User: The target is a DUF1491 family protein from Cohaesibacter.

Target sequence: MRLTSDLWVSAYLRRRNSAGKPSVLVRRGAKEAGAIFVRVDRLDGTHDLYEPASQLSYSEDNSRQGDRLFRRCLEAVSTFDIMDRLEKEAKFDSDFWVVETECADAGHDLMLADD

Starting minibinder: PISVEEAKRQMADRIEKLARALLNDKEADLIMKYVKFRIDMIDSARDDDDARFALRAGEKDARSMIAELKRAQ

All structures and outcomes here are computed, not measured, with each mutation judged by how a model scores the predicted interface.

What do binder mutations F37L and D50E do in round 1?

Model: F37 rests on target M83, L86 and E87, while D50 only grazes target R28. The pair ranks better and becomes the running best. L37 loses target L86, but E50 packs against target L25 and forms a salt bridge with R28, whose backbone gains a hydrogen bond from binder S44. Glutamate's extra reach may explain the gain, though neither mutation is tested alone.

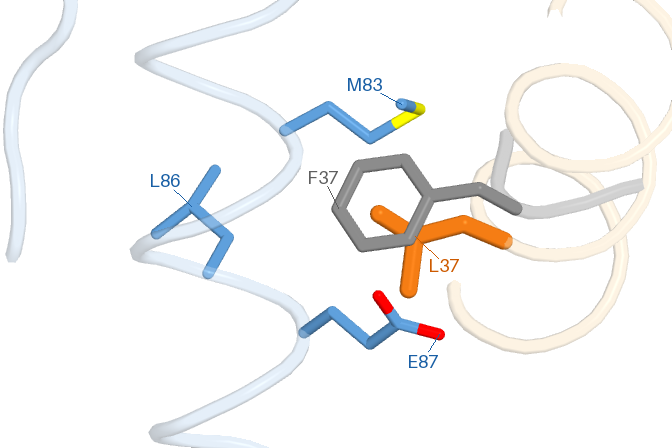
F37L beside target M83, L86 and E87, with the old side chain gray, the new one orange and target residues blue. Here and below, any dashes link polar atoms that lie close in one sampled model; the text follows the consensus of the predictions, so the two can differ.

User: What about K33F and Y34V in round 2?

Model: K33 pairs with target E87, and Y34 lies against target T79 and M83. This variant scores far below the running best. F33 touches E87 without a complementary charge, and V34 reaches only M83. Losing both a salt bridge and the broad ring at 34 is the likely cost.

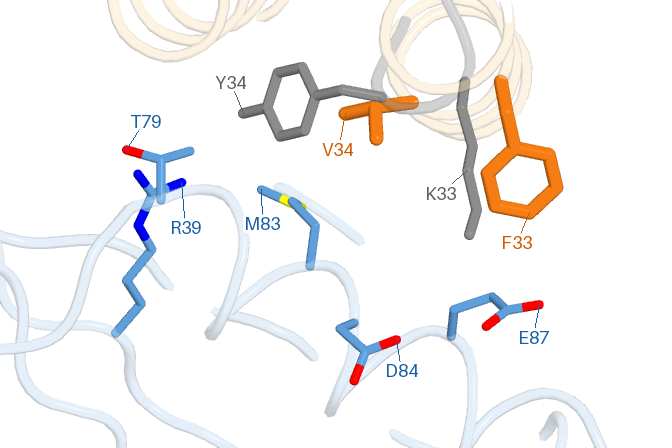
Y34V and K33F near target R39, T79, M83 and E87.

User: How do I42R and A54L fare in round 3?

Model: I42 brushes target V26, and A54 lightly touches target V24, L25 and V26. The calculation strongly disfavors the pair. The model cannot place this binder reliably, so its contacts are unknown. Larger side chains may not fit against this hydrophobic strand.

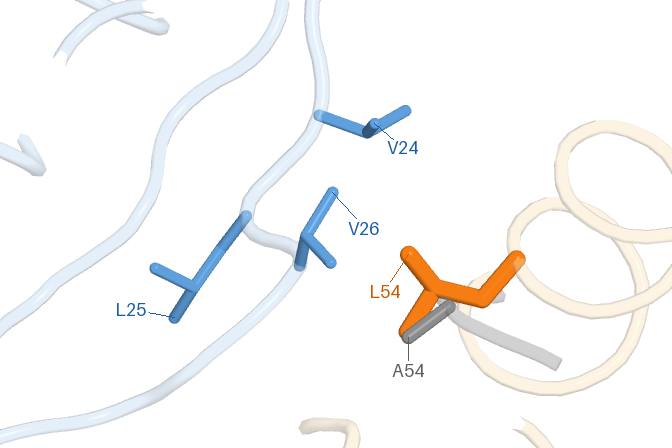
A54L beside target V24, L25 and V26.

User: And E50D with F53L in round 4?

Model: E50 contacts target L25 and R28, and F53 sits on target V24. The design ranks lower. Neither replacement holds a steady contact, and binder S44 lets go of R28. The shorter acid probably cannot sustain the salt bridge, although F53L may contribute.

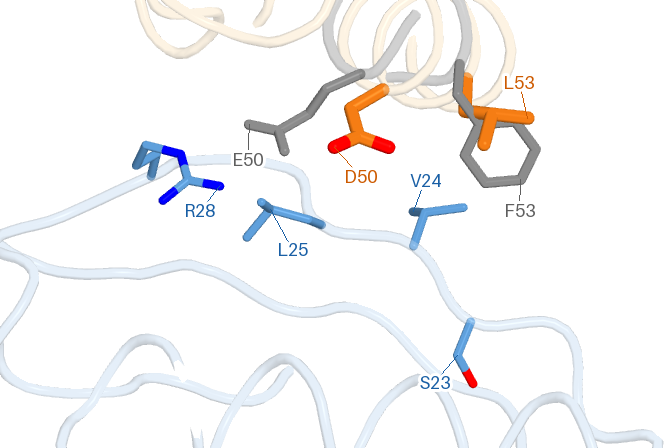
E50D and F53L near target V24, L25 and R28.

User: Round 5 brings S44E and E50W. What happens?

Model: S44 hydrogen-bonds to the backbone of target R28, while E50 pairs with its side chain. The result ranks far worse. No reliable binding arrangement emerges, plausibly because both links to R28 are disturbed at once.

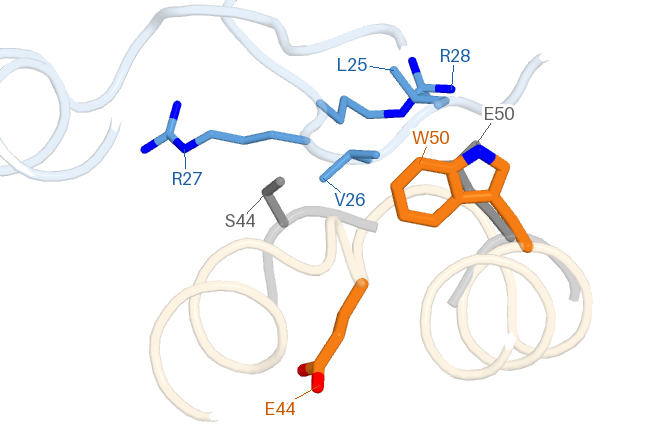
E50W and S44E, overlaid on the earlier design's pose, beside target L25 through R28.

User: What do L30A and Y34F do in round 6?

Model: L30 leans on target F80, and Y34 on target T79 and M83. The ranking hardly moves, so the running best stays. Both replacements keep those contacts, suggesting that neither leucine's bulk nor tyrosine's hydroxyl is essential here.

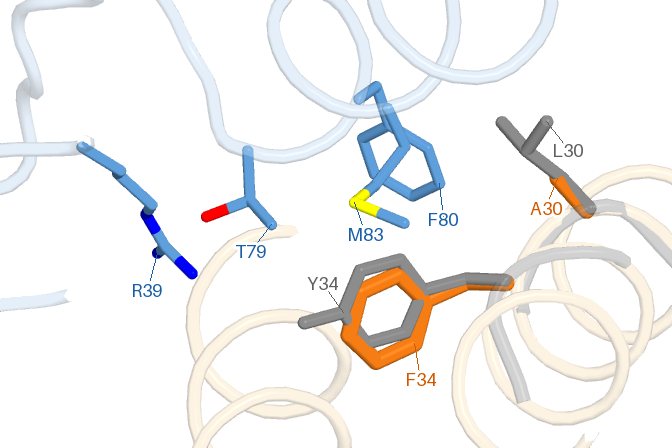
Y34F and L30A near target R39, T79, F80 and M83.

User: How about K33R and F53Q in round 7?

Model: K33 forms a salt bridge with target E87, and F53 covers target V24. The calculation favors this pair, making it the running best. R33 keeps the bridge, while Q53 only skims V24 and binder A57 loosens against it. These contacts do not explain the gain.

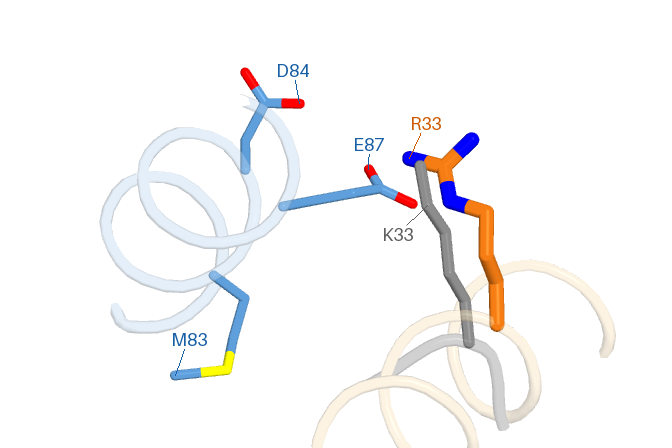
K33R beside target M83, D84 and E87.

User: What follows from M65K and L69K in round 8?

Model: M65 packs against target T79 and F80, and L69 also meets F80. The variant is inferior by the score. Both lysines still reach F80, but the T79 contact is lost. Two charges probably suit this aromatic patch less than hydrophobic side chains do.

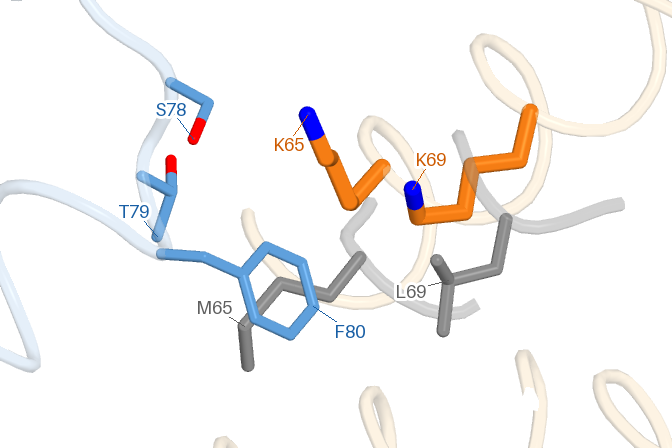
M65K and L69K near target S78, T79 and F80.

User: And L30K with E68M in round 9?

Model: L30 rests on target F80, while E68 grazes target S78 and F80. The design ranks about level and is not kept. K30 still meets F80, and M68 brushes target G45. Position 30 may be exposed enough for lysine's charge to stay in water.

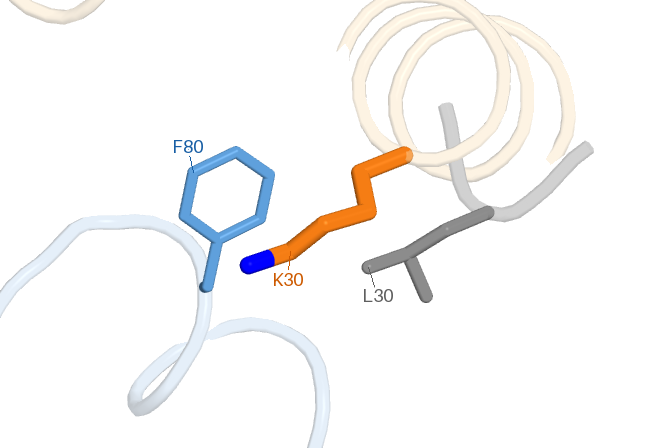
L30K beside target F80.

User: Round 10 has D25S and L37M. How does it compare?

Model: Binder D25 has no stable target contact, and L37 touches target M83 and E87. It is roughly a tie, leaving the running best in place. S25 also stays off the interface, and M37 keeps both contacts, apparently as an equivalent hydrophobic filler.

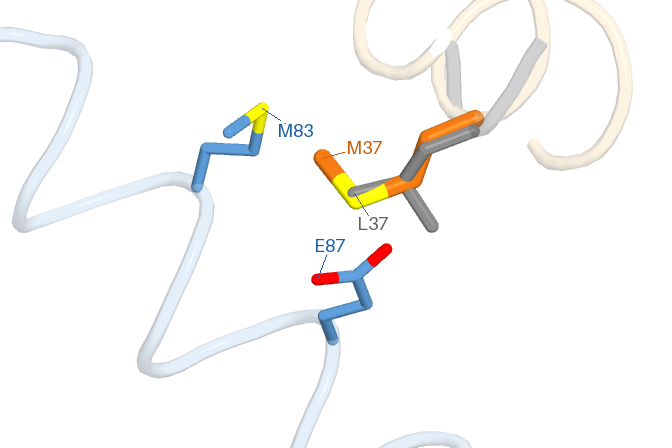
L37M beside target M83 and E87.

User: What about E50K and A57V in round 11?

Model: E50 packs against target L25 and pairs with R28, while A57 skims target V24 and E100. This design ranks much lower. V57 settles onto V24, but K50 puts a positive charge near R28. Turning attraction into repulsion is the likeliest cause, though valine's bulk could also matter.

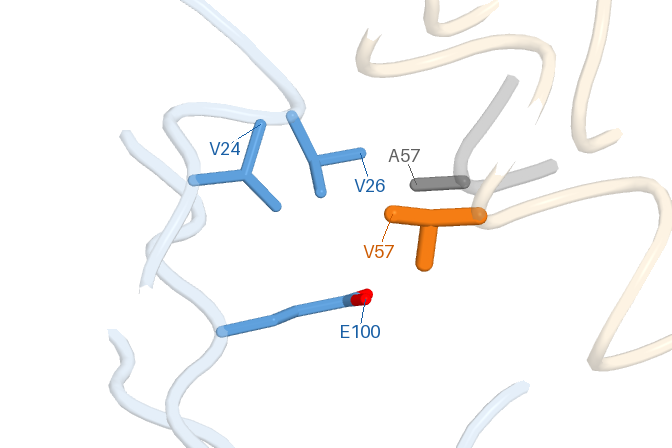
A57V near target V24, V26 and E100.

User: How do L37R and A57K fare in round 12?

Model: L37 lies on target M83 and E87, and A57 just reaches target V24 and E100. The pair is heavily disfavored by the calculation. The binder shifts, with R37 grazing target L43 and E102 and K57 close to the like charge of target R39. Binder R33 loses its salt bridge, and binder I31 and L69 leave target F80. The added positive charges seem incompatible with the earlier fit.

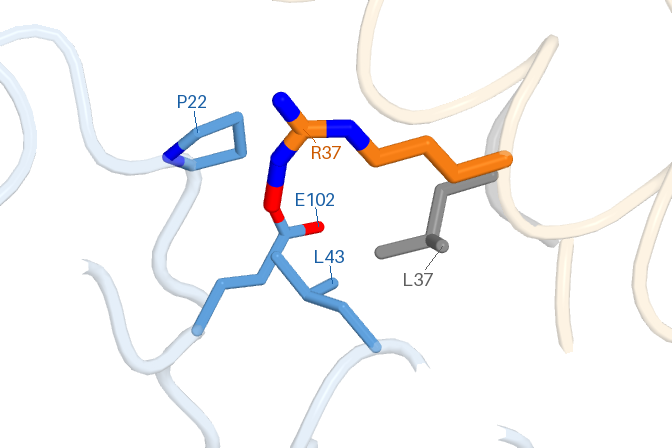
L37R near target P22, L43 and E102, with the old binder overlaid on the new pose.

User: What do L37F and S44T do in round 13?

Model: L37 contacts target M83 and E87, and S44 hydrogen-bonds to the backbone of target R28. The variant scores above the running best and replaces it. F37, the starting residue, again reaches target L86, while T44 keeps the hydrogen bond. Binder Y34 also bonds to target R39, and binder R33 meets target M83. The ring may cover the target helix more fully, but threonine's share cannot be separated.

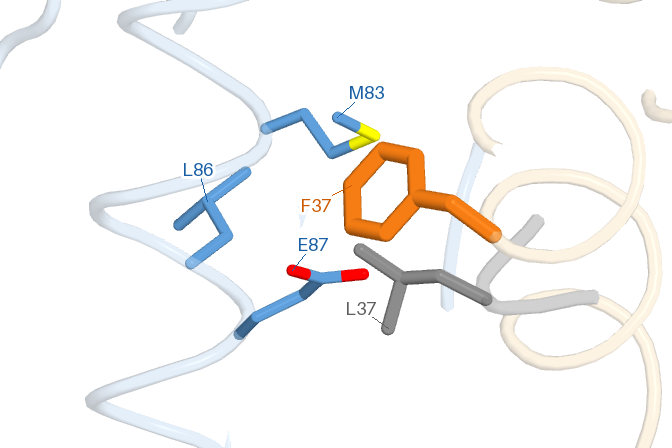
L37F beside target M83, L86 and E87.

User: And L30A with R46L in round 14?

Model: L30 touches target F80, and R46 lies against target R28 despite their like charges. The score is essentially unchanged, so neither mutation is kept. A30 retains F80, and L46 packs against target L25 and R28. Binder T44 and E50 lose some packing, perhaps offsetting any relief from repulsion.

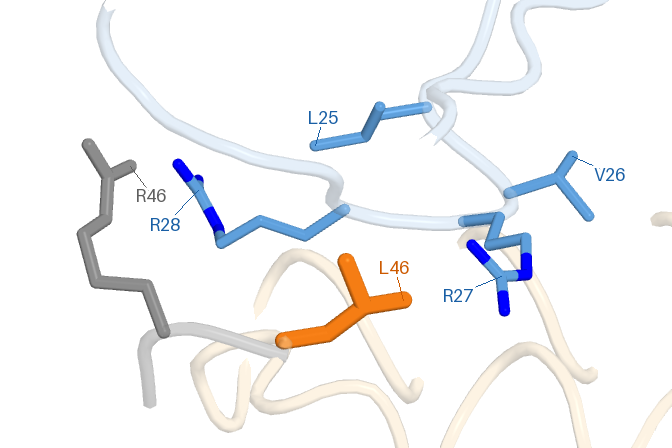
R46L beside target L25 through R28.

User: Round 15 combines R33K and R46E. What happens?

Model: R33 rests on target M83 and bridges to D84 and E87, while R46 adjoins target R28. The variant ranks alongside the running best, which stays. E46 gains a salt bridge with R28, but K33 keeps only the M83 contact, so the effects may cancel.

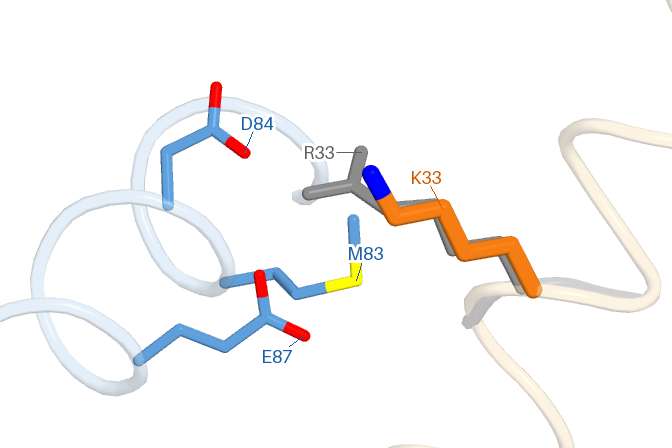
R33K near target M83, D84 and E87.

User: How about Y34D and D61Q in round 16?

Model: Y34 covers target T79 and M83 and hydrogen-bonds to target R39, which also pairs with binder D61. The design ranks worse. D34 keeps only M83, and Q61 bonds to T79 instead. Losing the ring and both links to R39 probably outweighs a new bridge from binder K60 to target E102.

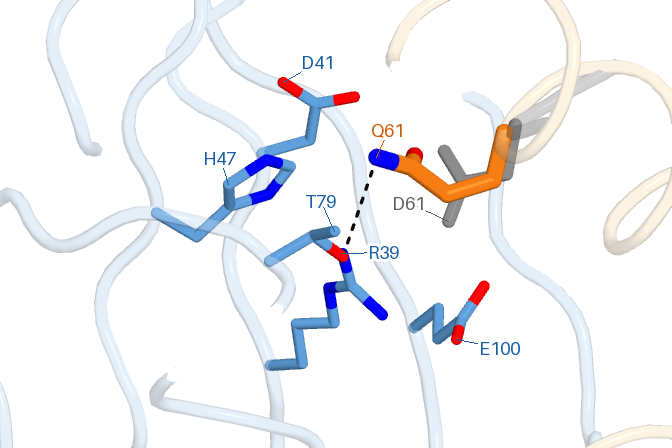
D61Q near target R39, T79 and E100.

User: What follows from R38Y and T44W in round 17?

Model: R38 lies on target V26 and pairs with target E100, while T44 bonds to the backbone of target R28. The pair is far inferior by the score. Y38 keeps V26 but trades the salt bridge for a hydrogen bond, and W44 has no lasting contact. Either loss could be responsible.

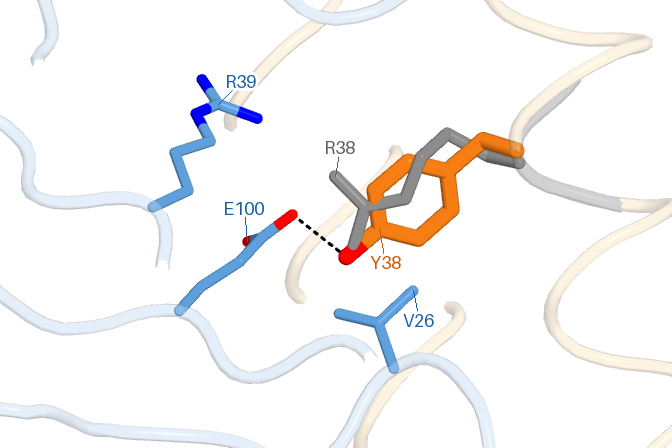
R38Y beside target V26, R39 and E100.

User: And M41E with T44W in round 18?

Model: M41 packs against target V26 and R27, and T44 holds the backbone of target R28. This variant falls far below the running best. E41 loses V26, and W44 touches R27 and R28 without the hydrogen bond. A charge beside valine and a bulky loop residue both look like poor fits.

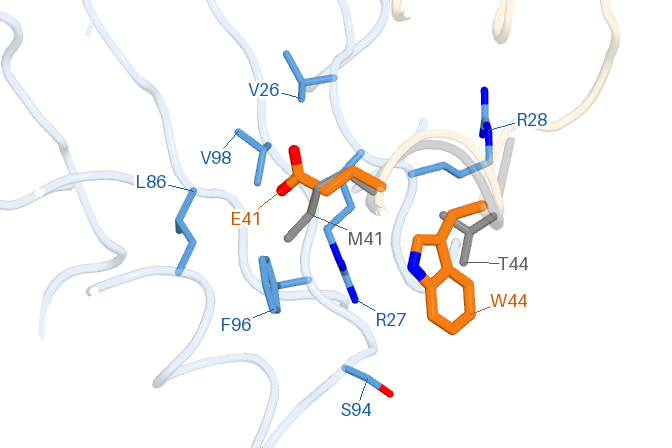
M41E and T44W near target V26, R27, R28 and L86.

User: Which design ranks highest overall?

Model: The round 13 design, which carries K33R, S44T, D50E and F53Q. It ranks far better than the start, and its interface is confidently predicted.

Final sequence: PISVEEAKRQMADRIEKLARALLNDKEADLIMRYVKFRIDMIDTARDDDEARQALRAGEKDARSMIAELKRAQ

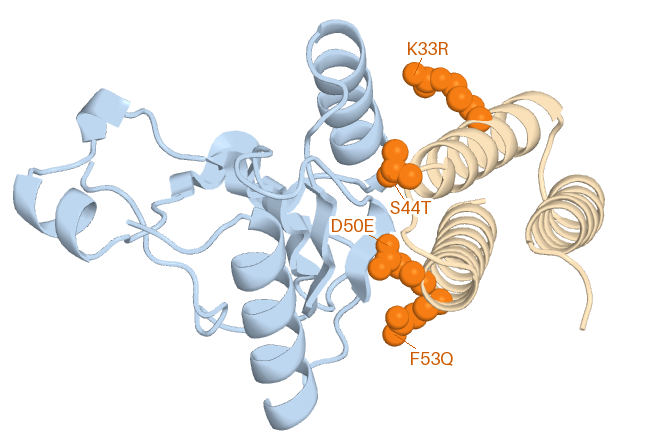
The final complex, with the target pale blue, the binder pale orange and side chains that differ from the start as orange spheres.

User: What does this target want from a binder?

Model: Because the mutations come in pairs, individual preferences are inferences. The predictions favor hydrophobic cover for the target helix from T79 to E87: aromatic rings at binder 34 and 37, nonpolar residues at 65 and 69, and arginine at 33 facing target D84 and E87.

Across the target's strands, they favor binder M41 on V26, binder R38 paired with E100 and binder D61 paired with R39. Target R28 is best met by a small hydroxyl-bearing residue at binder 44 and glutamate at 50.

Binder positions 25, 30, 46 and 68 appear tolerant, and 53 needs no ring. The predictions argue against bulk at binder 44, 54 and 57, charges at 34, 37, 41, 42, 65 and 69, and a shorter acid or a positive charge at 50.